Editing an antibody Fv against a glutaredoxin domain

The target is a glutaredoxin domain-containing protein from unclassified Candidatus Peregrinibacteria, possibly just one domain of it: MHTCLTMPTFDLYCFPHCVDCEMLKEELRRRKIPFSNHDVSSSAAELTSMKVLTEGIVHFPVLVVDKDTEHIRVAAGLEDAKWLL

The starting binder is an antibody Fv: VH: DVQLQESGPSLVKPSQTLSLTCSVTGDSIDDNAWSWIRKFPGNRLEYMGYVYVEDLNFYNPSLKSRISITRDTSKNQYYLDLNSVTTEDTATYYCANHNNDYWGQGTLVTVSA VL: DIVLTQSPATLSVTPGNSVSLSCRASQSILEVLHWYQQKSHESPRLLIKYADELESGIPSRFRGRGRGTRFRLSINSVETEDFGMYFCQQGVDQSSTFGGGTKLEIK

The predicted pose of the binder on its target:
């Protein structure tokens, strides 16, 4: 029963006006997948958190599935992120 | 194997609208964002904007009131319209995909009376 | 507005020697800085994305580095095919500003 009570969470790390980020957001909206948006251009803490998750890779968008769980999956870049959907 | 090719007039008079076409082969334009970039005499590059889906267009603020970028998915083409041109709009115009790793060959447009 | 200042404007080098080109941003652009090469009568060619990610098909003698406001493009052992213009571009705001370019020419 517990698996039916938990939905995947999606956390997107991006900055405003990034073309690849806008393309990924549109795909998420088209599939009706809710997500949390993290603006790394306005928060050094968000950028640092992203770099920890990507092991230092800076390539946008970064999509994180099930953040803060043992089932975490991280993709950096549009094509890898689309693969997680 | 994506290929882009610009077409349109090479000479436009001041105050007219500059209209260019980019023809894309090897990929569908539906699935990506597509951009226009221009190079002025003296080697200065300017990013003009992109078109994606109808609601997700972007135009460089310096051109915002004058520029329109549109697409026709049935022809696999996208377009640049730049209104009210002056001699300062003389440049080589390039079409390119959203991540700028495929470019057209460029087309020189001269704005002159 | 974000201004990118490339220096030097012209860089003369003998083939076989190494060079480093500078791009400085007027404010932080994170690591969202891209490098392009443009040879005479050709379209720009993307070399590096996100400061240090070499594009497929670009020779490994090209290397980018930097973050924040200071970025460099290095070319180890310049070859004759490398001469031309080099541009940096920021991707963090709507204007997607290019730098003014560095001309790499034979000494």
């Amino acid at each position: 029963m517990h698996t039916c009570l938990t939905m995947p969470t999606f956390d997107l790390y991006c900055f405003p006006h990034c073309v690849d980020c806008e393309m990924l957001k549109e795909e998420l909206r088209r599939r009706k997948i809710p997500f949390s948006n993290h603006d790394v251009s306005s928060s050094a803490a968000e950028l640092t958190s992203m770099k920890v998750l990507t092991e230092g890779i800076v390539h946008f968008p970064v999509l994180v599935v099930d953040k803060d769980t043992e089932h975490i999956r991280v993709a950096a870049g549009l094509e890898d992120a689309k693969w997680l959907l | 194997d994506v290929q882009l090719q610009e077409s349109g007039p090479s000479l436009v008079k001041p105050s007219q609208t500059l209209s260019l076409t980019c023809s894309v082969t090897g990929d569908s334009i539906d699935d990506n964002a597509w951009s226009w970039i221009r190079k002025f005499p003296g080697n200065r590059l300017e990013y003009m904007g992109y078109v994606y889906v109808e609601d997700l267009n972007f135009y460089n603020p310096s051109l915002k009131s004058r520029i329109s970028i549109t697409r026709d998915t049935s022809k696999n083409q996208y377009y640049l319209d730049l209104n009210s041109v002056t001699t300062e709009d003389t440049a080589t115009y390039y079409c390119a995909n959203h991540n700028n790793d495929y470019w057209g060959q460029g087309t020189l447009v001269t704005v002159s009376a | 507005d974000i201004v990118l200042t490339q220096s030097p404007a012209t860089l003369s080098v003998t083939p076989g020697n190494s060079v480093s080109l500078s791009c400085r941003a007027s404010q932080s652009i994170l690591e969202v800085l891209h490098w392009y090469q443009q040879k005479s009568h050709e379209s720009p060619r993307l070399l590096i994305k996100y400061a240090d990610e070499l594009e497929s098909g670009i020779p490994s003698r090209f290397r980018g580095r930097g973050r924040g406001t200071r970025f460099r493009l290095s070319i180890n052992s310049v070859e004759t095919e490398d001469f031309g213009m080099y541009f940096c571009q920021q991707g963090v705001d709507q204007s997607s500003t290019f730098g003014g370019g560095t001309k790499l020419e034979i000494k």

Numbering runs sequentially along each chain. Binder residues carry VH or VL, and all others belong to the target. Structures and outcomes alike are computed, and no experiment supports any claim about binding.

The site has two parts. VH faces a helical stretch containing V19, D20, E22, M23 and E26, where hydrophobic side chains lie among acids. VL faces loops carrying F15, H17, V58, H59 and F60, along with the helical K51. Each mutant is built on the current lead, the best design so far, and compared with it. The starting Fv is the first lead.

The first mutant, VH Y52→L/L56→W, comes out far behind in the prediction. In CDR-H2 of the lead, VH Y52 rests against M23 and E26, while VH L56 only grazes E22 and E26. The mutant has no reliable pose, so its contacts cannot be read. Losing the aromatic ring could hurt, as could adding a bulky indole nearby, and the pair does not separate the two.

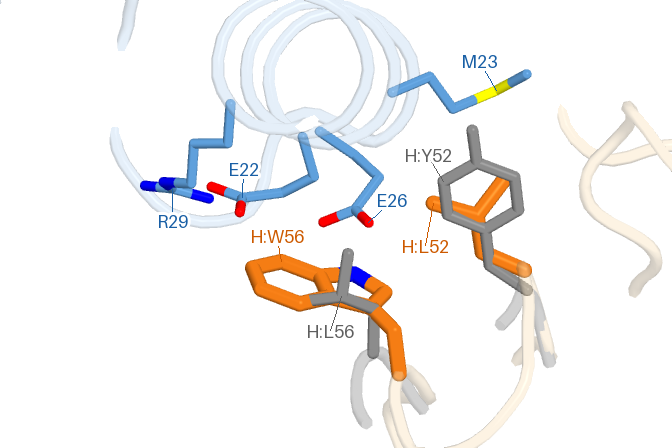
VH Y52→L/L56→W laid onto the earlier pose near target E22, M23, E26 and R29, with old side chains gray, new ones orange and target residues blue. The close-ups each come from a single predicted structure, whose polar contacts are dashed; the description keeps to bonds found in a majority of the models.

VH D31→E/A33→I also falls far behind. Both CDR-H1 residues start at the margin of contact, VH D31 near M23 and VH A33 near V19 and M23. Both edits add size, and the model no longer places the Fv with confidence. A light contact does not necessarily mean there is room to fill.

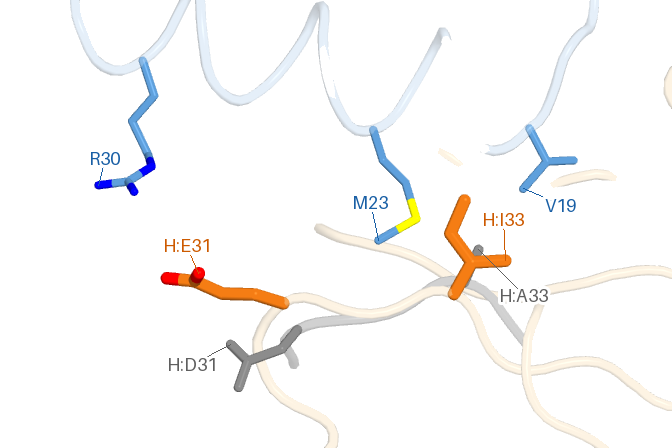
VH D31→E/A33→I with target V19, M23 and R30.

VH A33→L comes out behind, again without a dependable pose. Leucine would seem a good chemical match for V19 and M23, which the alanine only brushes. One reading is that the small side chain leaves space that neighbouring residues need.

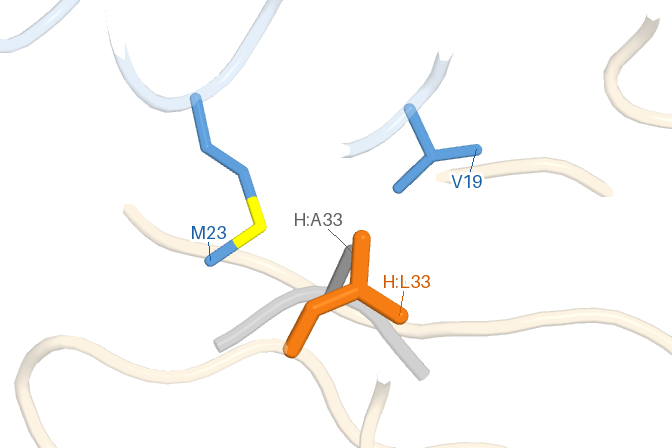
VH A33→L with target V19 and M23.

With VL Y50→P, the prediction puts the mutant far behind. This CDR-L2 tyrosine lies against H59 and F60, and no trustworthy pose emerges without it. Proline removes the aromatic surface and also restricts the backbone, either of which could unsettle the contact.

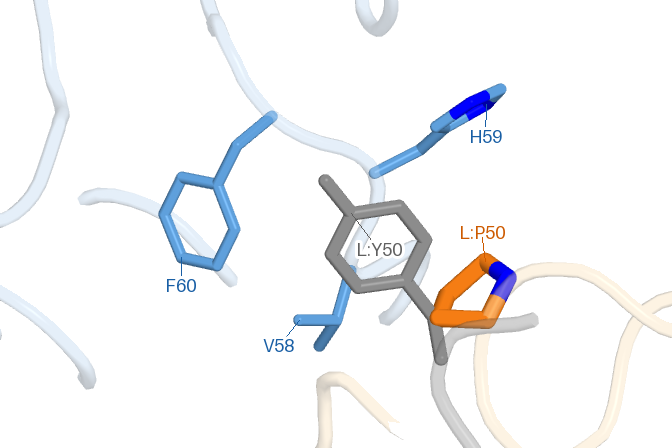
VL Y50→P with target V58, H59 and F60.

VH V53→H comes out level with the current lead. The valine just reaches E26, and the histidine just reaches R30 instead. VL Y50 picks up packing on V58, but trading one marginal contact for another appears to offer little, and the lead stays.

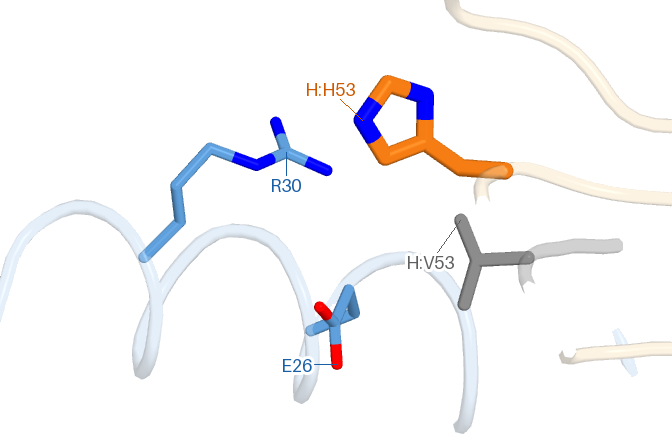
VH V53→H with target E26 and R30.

VH V53→N comes out far ahead in the prediction and becomes the current lead. Where valine offered the E26 carboxylate only hydrocarbon, the asparagine amide makes a hydrogen bond to it. VH L56 now packs against E22 and VL Y50 against V58, while VH H98 gives up its hydrogen bond to D20 and its packing on M23. The histidine mutant gained the same V58 contact without benefit, so a well-placed partner for E26 is the likelier explanation.

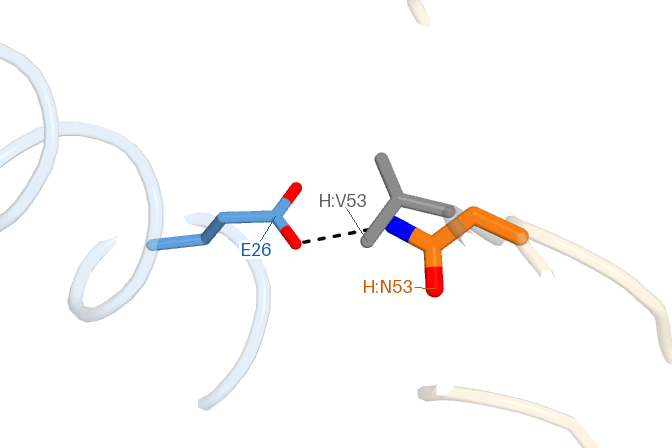
VH V53→N with target E26.

On this new lead, VH Y52→F lands far behind. The tyrosine sat on M23 and E26, but the phenylalanine meets F15, V40 and L47 because the Fv adopts a different pose. Only a hydroxyl has been removed. Its polarity may help keep the ring beside the acidic helix, although the tyrosine shows no specific hydrogen bond to account for this.

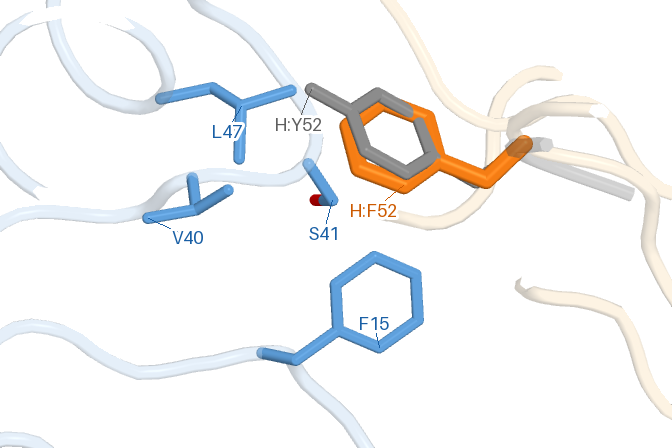
VH Y52→F with target F15, V40, S41 and L47, the old binder laid onto the new pose.

The prediction places VH Y52→N far behind as well, with no convincing pose. Asparagine is polar but cannot cover M23 and E26 as a ring does. Together with the phenylalanine result, this suggests that the position needs both the broad face and the polar tip of tyrosine.

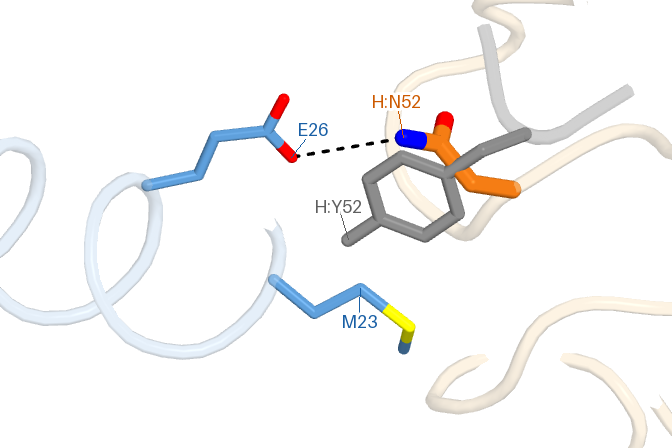
VH Y52→N with target M23 and E26.

VH A33→L/Y52→R comes out far behind. Its contacts look attractive: VH L33 packs on V19 and M23, VH R52 forms a salt bridge with E26, and VH H98 recovers its bond to D20. However, the tyrosine's packing is gone, and VL Y50 leaves V58. The leucine already trailed on its own in the starting Fv, so the loss cannot be assigned to arginine alone. New contacts need not repay what they displace.

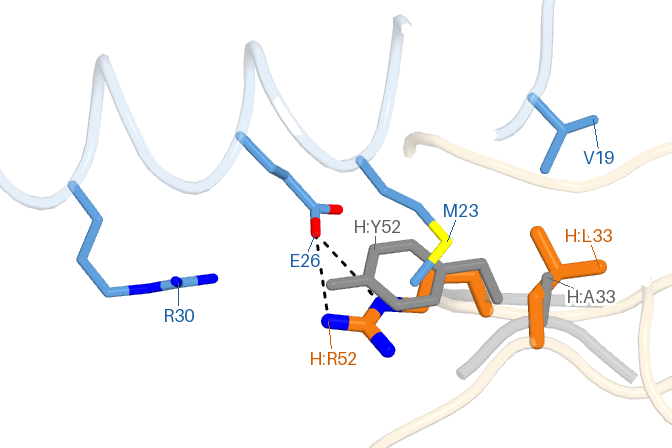
VH A33→L/Y52→R with target V19, M23, E26 and R30.

VL E31→F finishes behind the current lead. This CDR-L1 glutamate forms a salt bridge with K51 and touches V58, whereas phenylalanine packs on V40 and F60. The surroundings rearrange too. VH N99 gains a hydrogen bond to D20, and VL Y50 and VL E53 gain packing on F15 and V58 respectively. Meanwhile VH Y52 loses E26, VL V32 loses F60, and VL Y50 loses a hydrogen bond it makes in the lead to the F60 backbone. The charge pair probably helps hold the interface in register, especially with the positive framework residue VL R67 close to K51.

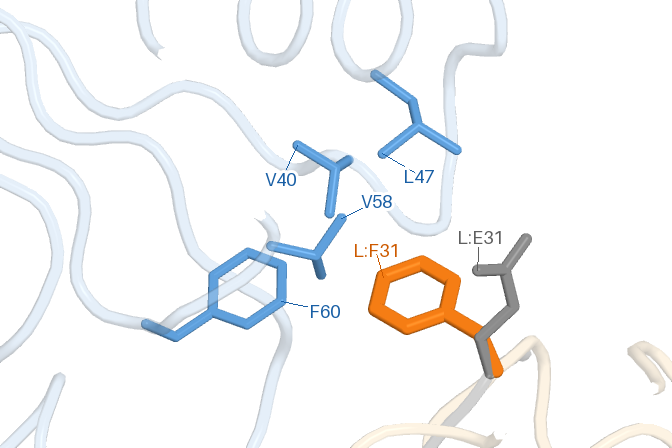
VL E31→F with target V40, L47, V58 and F60, the old binder laid onto the new pose.

VL Y50→F comes out behind in the prediction. The ring still lies on V58 and H59, but both the packing on F60 and the hydrogen bond to its backbone disappear. The hydroxyl seems to fasten the ring to this loop, a job that neither phenylalanine nor proline can do.

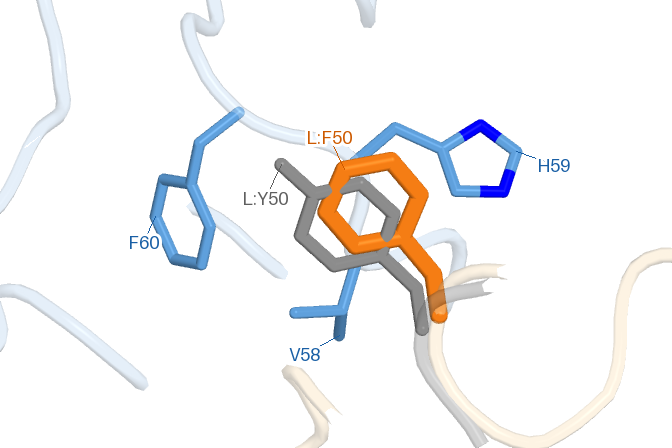
VL Y50→F with target V58, H59 and F60.

On the other chain, VH Y50→V leaves the prediction about even, and the lead is unchanged. Tyrosine packs on V19, which valine scarcely reaches. VH F58 takes up contact with H17 and V19, and VH H98 bonds to D20 again, though VL V92 loses F15. Neighbours appear able to compensate for the smaller side chain.

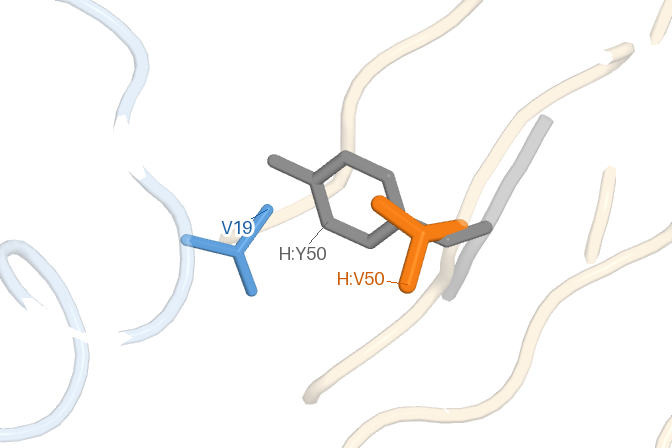
VH Y50→V with target V19.

VL L30→Q/V92→T drops far behind. In the lead, VL L30 skims V40, S41 and L47, and VL V92 in CDR-L3 packs on F15. Both edits put polar groups beside a mostly hydrophobic surface, which may be why no reliable pose results. Their separate effects are unknown.

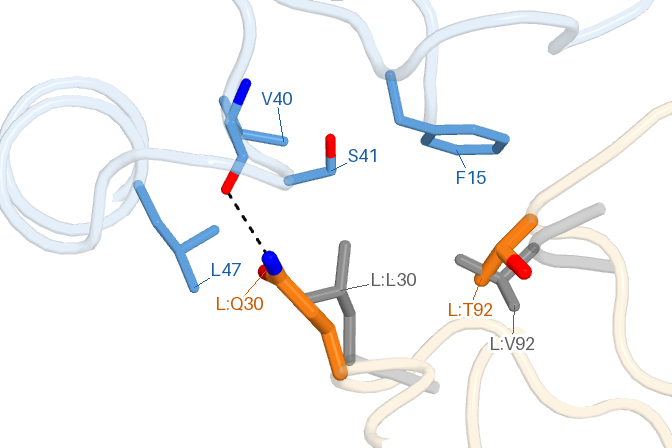
VL L30→Q/V92→T with target F15, V40, S41 and L47.

VL E53→Q comes out ahead and is carried forward as the current lead. The CDR-L2 glutamate already made a hydrogen bond to H59. Glutamine keeps that bond and adds one to the V58 backbone. It has nearly the same shape, but its amide can donate a hydrogen bond where a carboxylate can only accept, which plausibly suits a loop with exposed backbone.

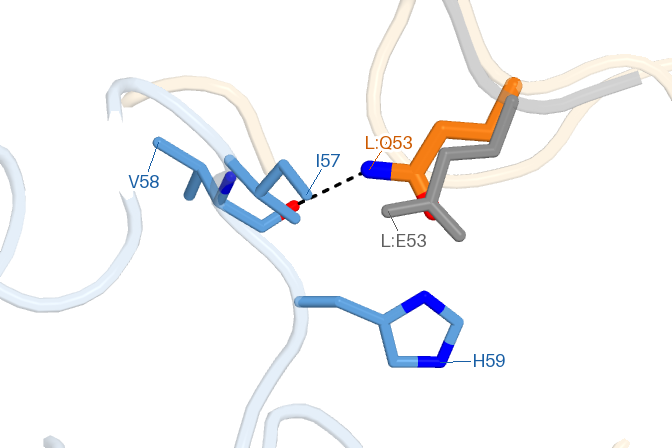
VL E53→Q with target I57, V58 and H59.

VL G91→I ends up behind in the prediction. Isoleucine touches F15 as faintly as glycine did, and VL Q53 loses its hydrogen bonds to both V58 and H59. A branched side chain in CDR-L3 may disturb how VL sits, costing contacts in another loop while gaining none locally.

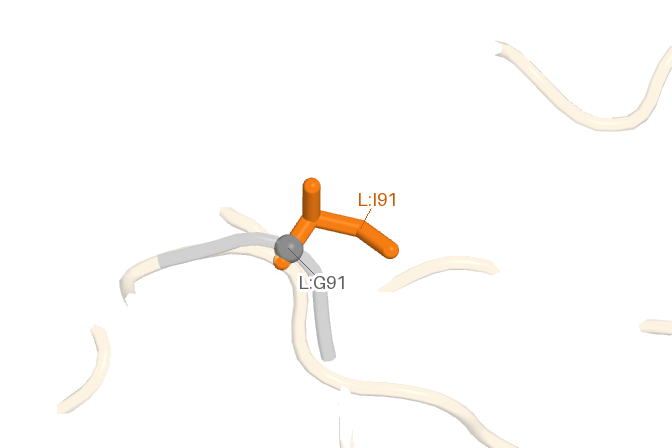
VL G91→I, with no target residue near enough to be drawn.

Combining VH Y52→F/VL Q53→I leaves the mutant far behind. The pose shifts, although the phenylalanine stays on M23 and E26 this time. The isoleucine packs on H59 but cannot make either of the glutamine's hydrogen bonds. That loss is a plausible cost, but the VH edit trailed badly by itself earlier, so the share of each is unclear.

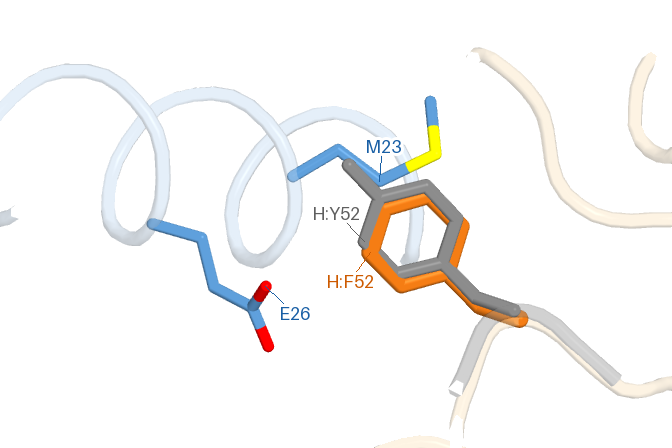
The VH Y52→F edit of this pair with target M23 and E26.

VL V92→F/S95→P comes out ahead in the prediction and becomes the current lead. The phenylalanine keeps the valine's contact with F15 and extends to S41, which VL L30 relinquishes. Neither serine nor proline at VL 95 makes steady contact with the target. An aromatic partner may suit F15, and proline may stiffen CDR-L3, but the gain can be credited only to the pair.

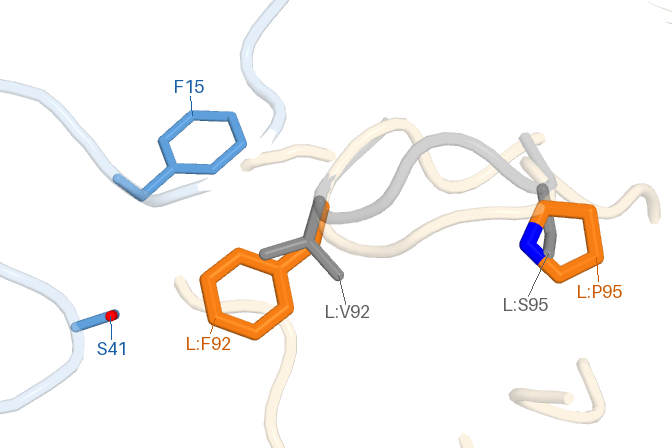
VL V92→F/S95→P with target F15 and S41.

VH Y50→F comes out level, so the lead keeps its tyrosine. Either ring packs on V19. As the valine mutant also suggested, this hydrophobic contact seems to have little use for a hydroxyl.

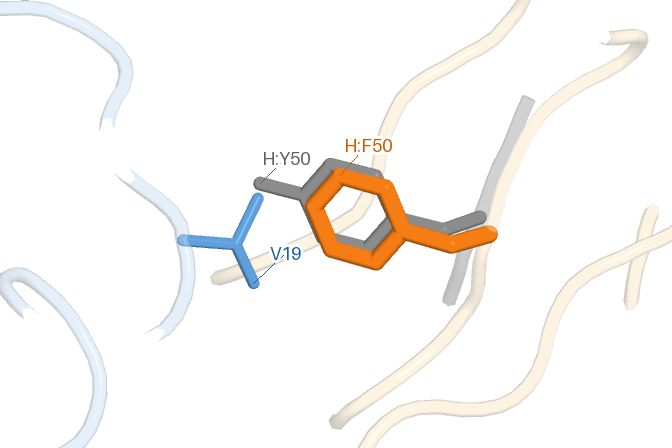
VH Y50→F with target V19.

The best design overall carries VH V53→N and VL E53→Q/V92→F/S95→P. It comes out far ahead of the starting Fv, with a confidently predicted interface: VH: DVQLQESGPSLVKPSQTLSLTCSVTGDSIDDNAWSWIRKFPGNRLEYMGYVYNEDLNFYNPSLKSRISITRDTSKNQYYLDLNSVTTEDTATYYCANHNNDYWGQGTLVTVSA VL: DIVLTQSPATLSVTPGNSVSLSCRASQSILEVLHWYQQKSHESPRLLIKYADQLESGIPSRFRGRGRGTRFRLSINSVETEDFGMYFCQQGFDQPSTFGGGTKLEIK

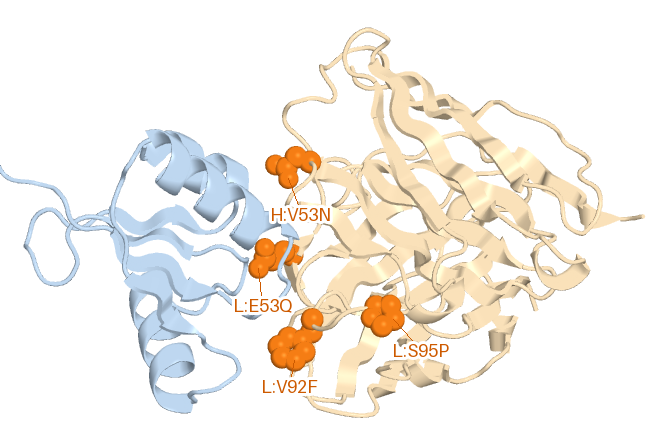
The whole final complex, with the target pale blue, the binder pale orange and the side chains that differ from the start as orange spheres.

On the target's helix, the predictions favor tyrosine at VH 52 over M23 and E26, with asparagine at VH 53 bonding to E26 and VH L56 packing alongside. V19 is covered by VH H98 and by VH 50, where tyrosine, phenylalanine and valine all serve. A hydrogen bond to D20 appears optional.

On the loops, they favor tyrosine at VL 50 and glutamine at VL 53, both of which bond to the backbone of the V58 to F60 segment. They also favor glutamate at VL 31 opposite K51, and hydrophobic cover for F15 from VL V32 and VL F92, the latter tested only together with VL P95. VL Q94 adds a hydrogen bond to H17.

The predictions argue against replacing VH Y52 or VL Y50, even with phenylalanine, against enlarging VH A33 or VL G91, and against making VL 30 and VL 92 polar together. Overall they favor keeping the aromatic anchors and placing neutral amides where the target offers a carboxylate or free backbone.